# Design review: a minibinder for FK506-binding protein 1

Target, FK506-binding protein 1: MGVEITIIKEGKGNIPPVGSNVTVHHAGTLTNGTVFDSSRKRGQPFNFKLGAGQVIKGWDEGVAKMKVGETSKLTISPDFGYGARGAGGVIPPNATLVFEVELITFK

Starting binder: MSERLRRLFEEIFALLSVLLFEAADRMSPEEIRRASRELQAERQRVYESGDEERAEAFIRKLQRELAAV

A model of the two together, with the target as the first chain:
């Protein structure tokens, strides 16, 4: 399983269909505890088109299973993240990624 | 979408995430919100273009900015 979902807070809304524009807050860490991303730190939610390859595979698959209002931890294996290559010297090779994602809305 | 373009989009996602995370420590809340909004709008335009050269140029821009943080 390339993405493991652990619900932190259940949502009561609908699950976004593939192709919708979703809005999330999120924070990302490496398994060594290094935080590399936080939408709350920058005060700006993140928008992307679900299932369109605009984000890593673990996000496209994981967020597609979440309900609006849900906050979940996505533990993403390297092959659903950035693989053996990593990303631009910022994500190391073979990194497991841990994201806390709040699904705010979709349209 | 080609595999190369998808990889470029994933690289942009990572670079933008790390850049804004690092820059937030050096900017006021209002400044980082504006910078985030502007860069995310540019990201969206690059994604909509489907243009590999434009995606590569945006990656180089993000790399330069990250190095300067």

Every structure and binding outcome here is a computed prediction, and nothing has been measured.

## Round 1: F13L, S17K, Q40N

Next to the starting design, the first incumbent, the F13L/S17K/Q40N variant is predicted to bind worse. In the incumbent, Phe13 sits among the target's Phe46, Val55, Ile56 and Trp59, Ser17 hydrogen-bonds to target Asp37, and Gln40 meets target Phe46. The variant cannot be placed reliably, so an underfilled pocket or a crowded lysine is only a possible explanation.

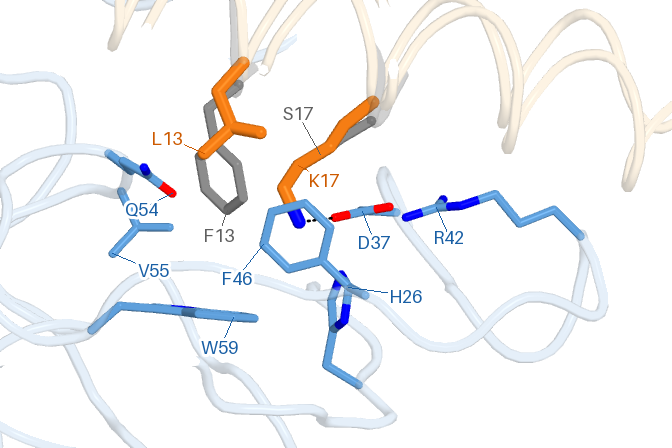
S17K and F13L, with old side chains gray, new ones orange and target residues blue, including Asp37, Phe46 and Trp59. The close-ups each come from a single predicted structure, whose polar contacts are dashed; the text counts only contacts that most of the models share.

## Round 2: F21Y

The F21Y form is predicted to grip the target about as tightly, and the incumbent stays. Either ring lies against target Val35 through Ser38 and Lys41, with a backbone hydrogen bond to Lys41. The added hydroxyl finds no new partner.

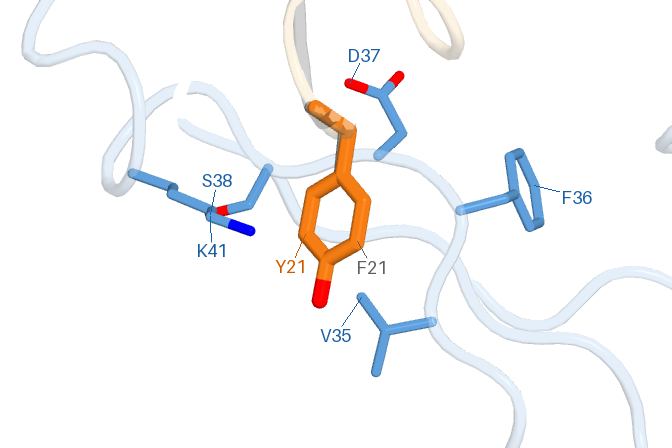
F21Y beside target Val35 through Ser38 and Lys41.

## Round 3: S17H, L20Y, F21I

My read on S17H, L20Y and F21I is a probable loss in predicted affinity. His17 gives up the hydrogen bond to target Asp37, while Tyr20 adds contact with that residue. Ile21 keeps only target Phe36, suggesting that a small branched chain cannot cover the ring's patch. Binder Glu11 also loses target Ala87 and Gly88.

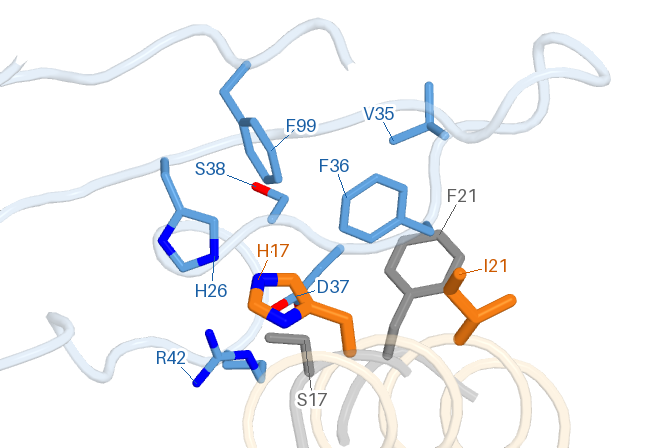
F21I and S17H with target Val35 through Ser38, Arg42 and Phe99.

## Round 4: Y47F

The bottom line on Y47F is essentially unaffected binding in the model, so Tyr47 stays. Phenylalanine loses the hydrogen bond to the target's Gln54 backbone but still rests against that residue and adds target Ala52. The hydroxyl appears dispensable.

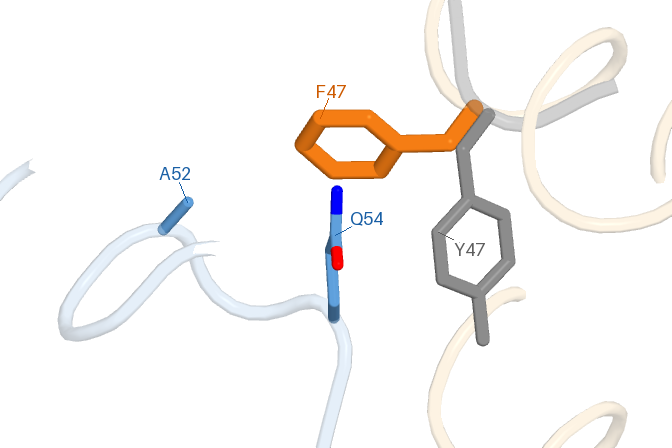
Y47F beside target Ala52 and Gln54.

## Round 5: E10R, F21Y, A35R

One would expect the E10R/F21Y/A35R variant to bind far more tightly than the incumbent, and all three substitutions carry forward. Where Glu10 leans on target Tyr82, Arg10 reaches target Val55 and Ile56, hydrogen-bonds to the Val55 backbone and makes a backbone hydrogen bond with Tyr82. Binder Ala14 gains a backbone bond to Tyr82 too.

Tyr21 repeats the old contacts, and position 35 in helix 2 has no steady partner before or after. Arg10 makes the most visible difference, but no variant isolates its share of the gain.

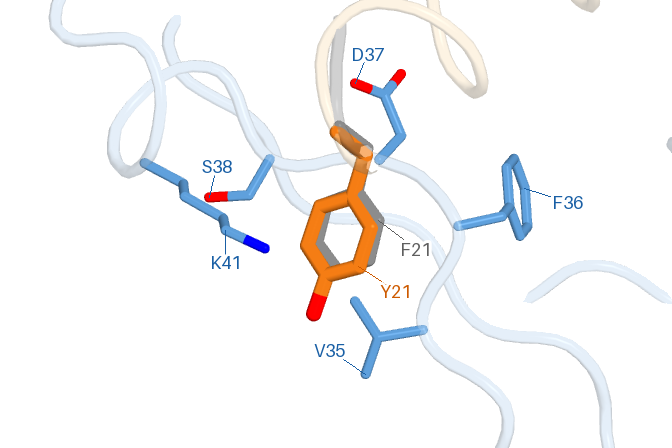
F21Y against target Val35 through Ser38 and Lys41.

## Round 6: D25Q, I32Y, Q40F

Next to the incumbent, the D25Q/I32Y/Q40F variant is predicted to bind far worse. Gln25 forfeits the salt bridge to target Lys41. On helix 2, Tyr32 adds contact with target Lys41 and Phe40 with target Arg42, yet binder Ala14, Leu15 and Tyr21 each lose an interaction. The missing charge could be responsible, or the new rings may unseat helix 1.

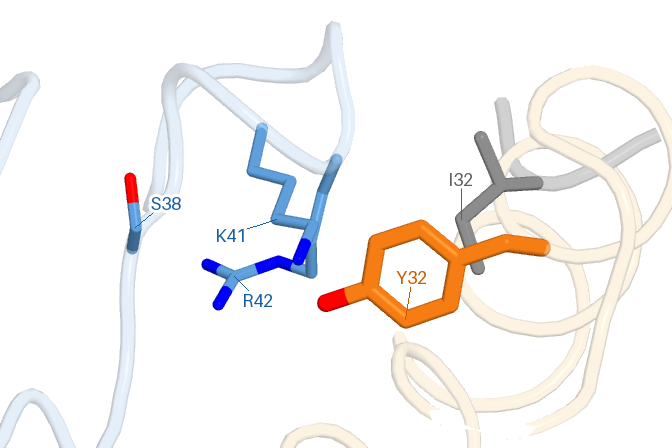
I32Y near target Ser38, Lys41 and Arg42.

## Round 7: R7E, S17G, S36A

The R7E/S17G/S36A form is predicted to grip more tightly and becomes the incumbent. Glu7 removes a positive charge near target Arg85, which it only grazes. Gly17 surrenders the hydrogen bond to target Asp37, and Ala36 loses one to target Arg42 while staying against Arg42 and Gln44. Binder Arg37 gains a bond to Gln44, and Arg10 lets go of target Val55. Reduced repulsion or a closer fit may outweigh the lost bonds, but the effects cannot be separated.

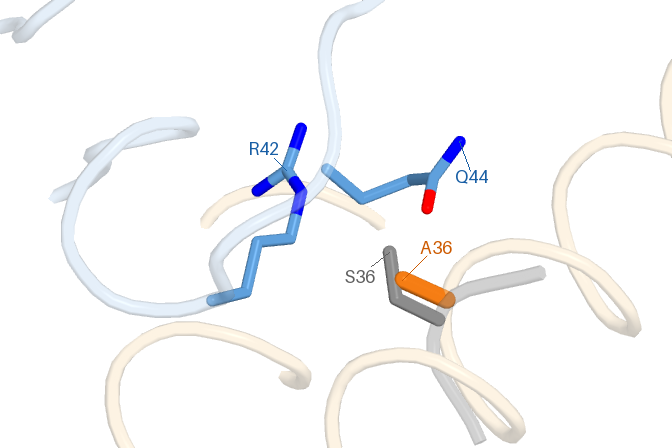
S36A beside target Arg42 and Gln44.

## Round 8: E11S, A14V, L20I

I read E11S, A14V and L20I as a probable large loss in computed affinity. Ser11 no longer reaches target Ala87 or the Gly88 backbone. Val14 adds target Phe36 and Ile91 but loses its backbone bond to Tyr82, while Ile20 keeps target Arg42. Valine and isoleucine branch close to the backbone, which may suit this closely seated helix poorly.

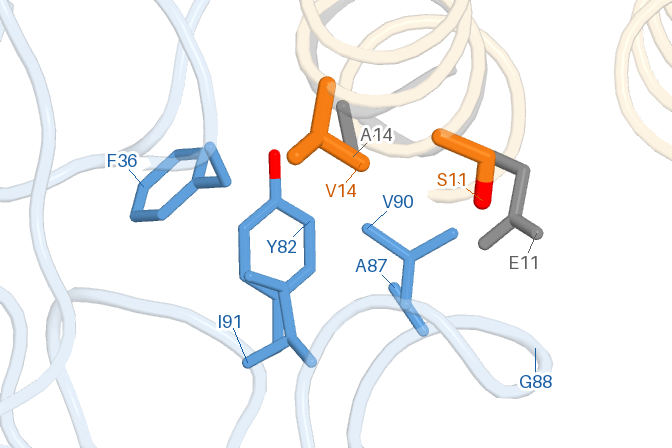
A14V and E11S with target Phe36, Tyr82, Ala87, Gly88 and Ile91.

## Round 9: M1P

For M1P, the bottom line is no real change in predicted binding, and Met1 stays. Either residue at the binder's tip merely brushes target Ala52, so little seems to be at stake.

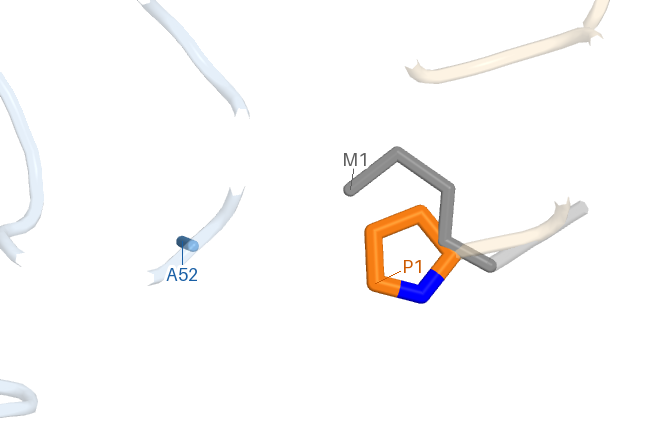
M1P near target Ala52.

## Round 10: R10F

One would expect R10F to bind more weakly than the incumbent. The ring keeps target Ile56 and the backbone bond to Tyr82, and adds packing against target Gly53, Val55 and Tyr82. Binder Leu15, however, loses target Val90. The contacts do not clearly explain the result, but this lone substitution shows the model prefers arginine here.

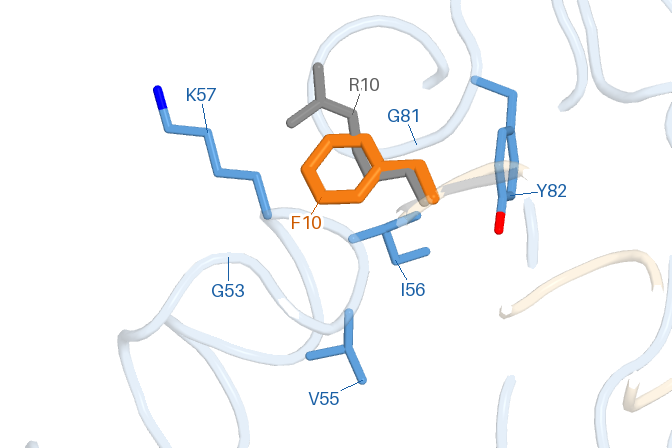
R10F among target Gly53, Val55, Ile56 and Tyr82.

## Round 11: L20F, A24E, Y47S

Against the incumbent, the L20F/A24E/Y47S variant binds far worse in the model. Phe20 keeps target Arg42, Glu24 adds a salt bridge to target Lys41, and Ser47 trades packing for a hydrogen bond to target Gln54. Meanwhile, binder Glu11 loses target Ala87 and Gly88, and Ala14 loses its bond to target Tyr82. The new polar pairs apparently cannot offset poorer seating.

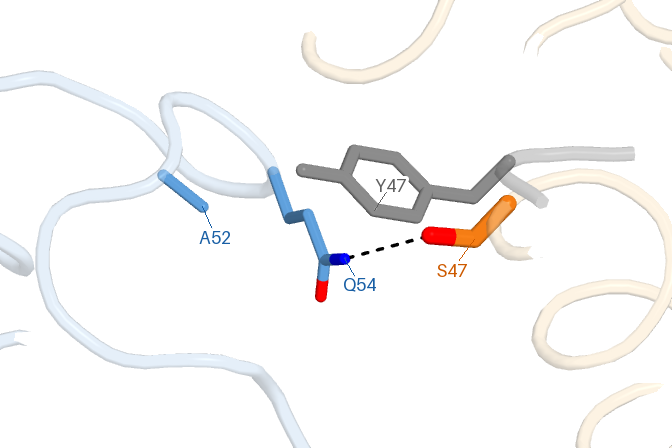
Y47S beside target Ala52 and Gln54.

## Round 12: F9Y, G17S, Y21V

The F9Y/G17S/Y21V form is predicted to grip far less tightly. Tyr9 stays on target Gln54, and Ser17 restores the bond to target Asp37. Val21 loses target Val35, Ser38 and Lys41, and binder Phe13 slips off target Ile56. As in round 3, removing the ring at 21 is a plausible but unisolated cause.

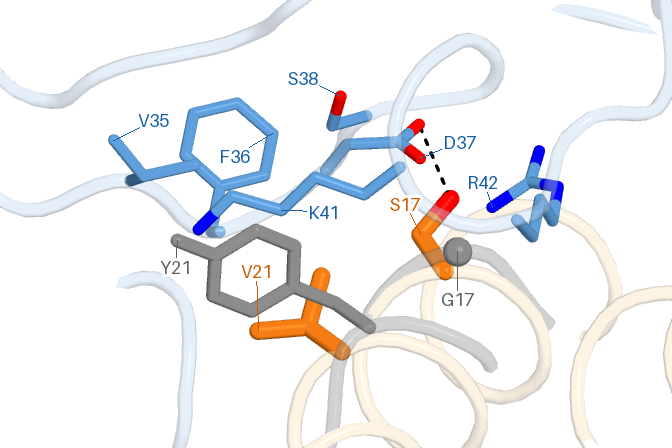
Y21V and G17S with target Val35 through Ser38, Lys41 and Arg42.

## Round 13: R43M

My read on R43M is probably no real difference in predicted affinity, so Arg43 stays. Methionine keeps this helix 2 position against target Phe46 but drops the hydrogen bonds to target Asn47 and Gln54. The nonpolar stem may be what matters, although new contacts from binder Arg10 and Gln40 could compensate.

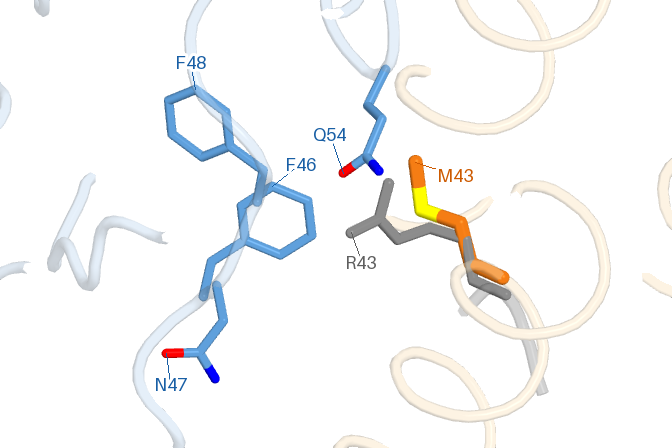
R43M with target Phe46, Asn47, Phe48 and Gln54.

## Round 14: L15E, Y21R, Q44S

The bottom line on L15E, Y21R and Q44S is much poorer predicted binding. Glu15 abandons a hydrophobic contact with target Val90. Arg21 bonds to the target's Val35 backbone but loses Ser38 and Lys41, and Ser44 sheds only glancing contacts. Placing charges at two packing positions may be the cost.

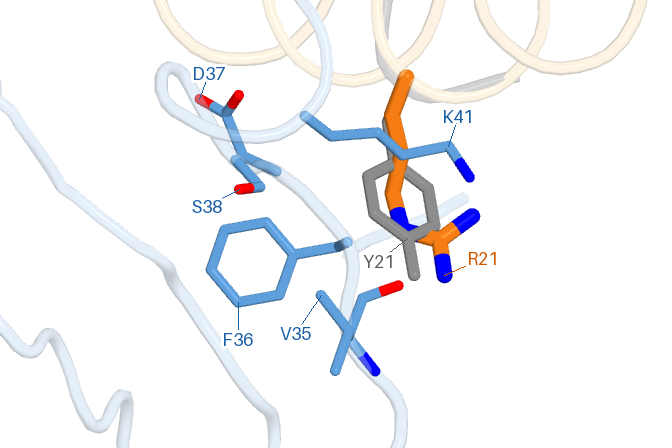
Y21R beside target Val35 through Ser38 and Lys41.

## Round 15: F9A

One would expect F9A to bind about as tightly as the incumbent, which stays. Alanine still meets target Gln54, while binder Arg6 and Arg10 pick up target Gly53 and Val55 respectively. This ring appears to add little.

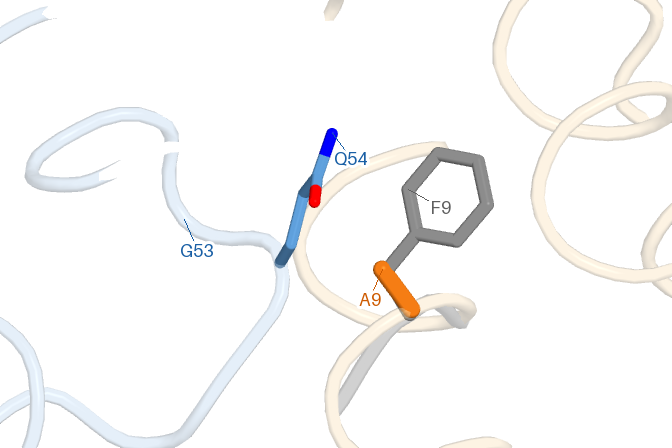
F9A near target Gly53 and Gln54.

## Round 16: E11D

Next to the incumbent, E11D is predicted to bind about equally well and is not adopted. The shorter acid leaves target Ala87 and Gly88 for a salt bridge with target Arg85, seemingly an even trade.

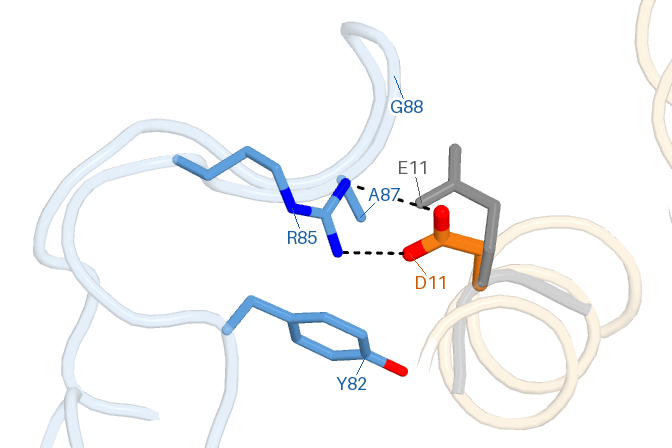
E11D with target Tyr82, Arg85, Ala87 and Gly88.

## Round 17: Y47L

The Y47L form is predicted to grip more tightly and becomes the incumbent. Leucine rests on target Gln54, as tyrosine does. Binder Gln40 swaps contact with target Phe46 for a hydrogen bond to Arg42, and binder Arg37 loses its bond to target Gln44. A compact hydrophobic residue may let helix 2 settle better, though the contacts give no clear reason.

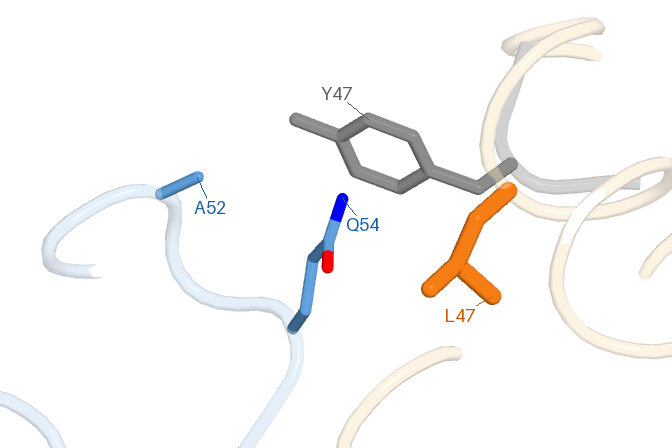
Y47L beside target Ala52 and Gln54.

## Round 18: F9R, A36K, L66F

I read F9R, A36K and L66F as a probable large loss in predicted affinity. In the incumbent, Phe9 meets target Gln54, Ala36 nestles against target Arg42 and Gln44, and Leu66 in helix 3 skims target Val90. The variant yields no trustworthy arrangement, so crowding and repulsion between Lys36 and target Arg42 remain conjecture.

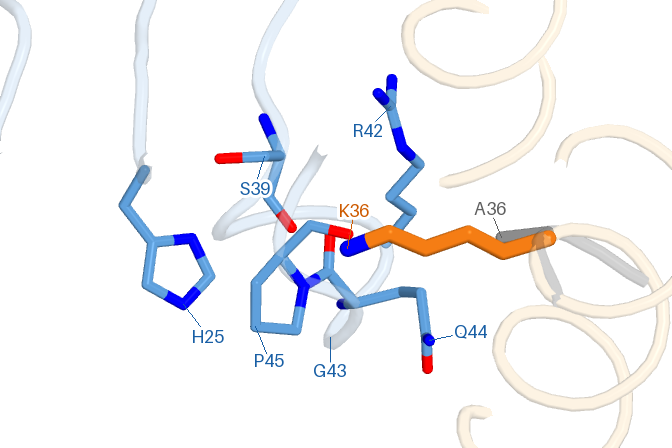
A36K laid onto the incumbent's pose, near target Arg42, Gly43, Gln44 and Pro45.

## The resulting design

The best design comes from round 17 and is predicted to bind far better than the start, with a confidently modelled interface. It carries R7E, E10R, S17G, F21Y, A35R, S36A and Y47L.

Final binder: MSERLRELFREIFALLGVLLYEAADRMSPEEIRRRARELQAERQRVLESGDEERAEAFIRKLQRELAAV

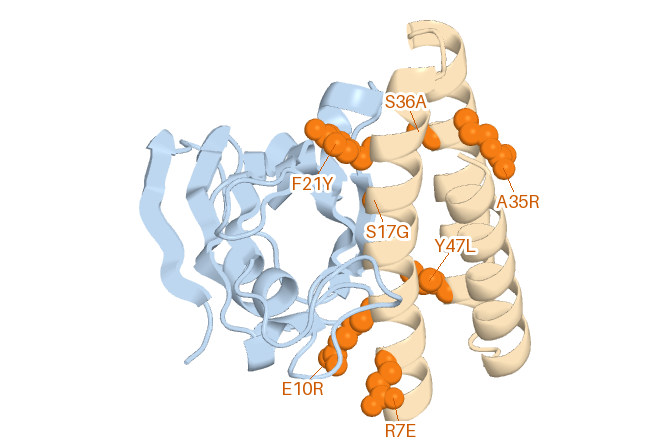
The final complex, with the target pale blue, the binder pale orange and side chains that differ from the start as orange spheres.

## What this target wants

The predictions favor two aromatic anchors on binder helix 1. Phe13 fills the pocket of target Phe46, Val55, Ile56, Trp59 and Phe99, while tyrosine or phenylalanine at 21 covers target Val35 through Ser38 and Lys41. Around them, the favored binder has arginine at 10, an acid at 11, hydrophobic Leu15 and Val18 against target Val90, and Asp25 paired with target Lys41.

On helix 2, leucine is preferred at 47, and either arginine or methionine at 43 can cover target Phe46. The best design also keeps positions 14, 17 and 36 small and avoids a positive charge at 7, while positions 1 and 9 tolerate the single changes tried.

The predictions disfavor phenylalanine at 10. On the weaker evidence of grouped substitutions, they also discourage removing either anchor ring, enlarging the small positions, or charging 15 or 36. Extra local contacts are a poor guide, since several variants gain them while loosening helix 1 elsewhere.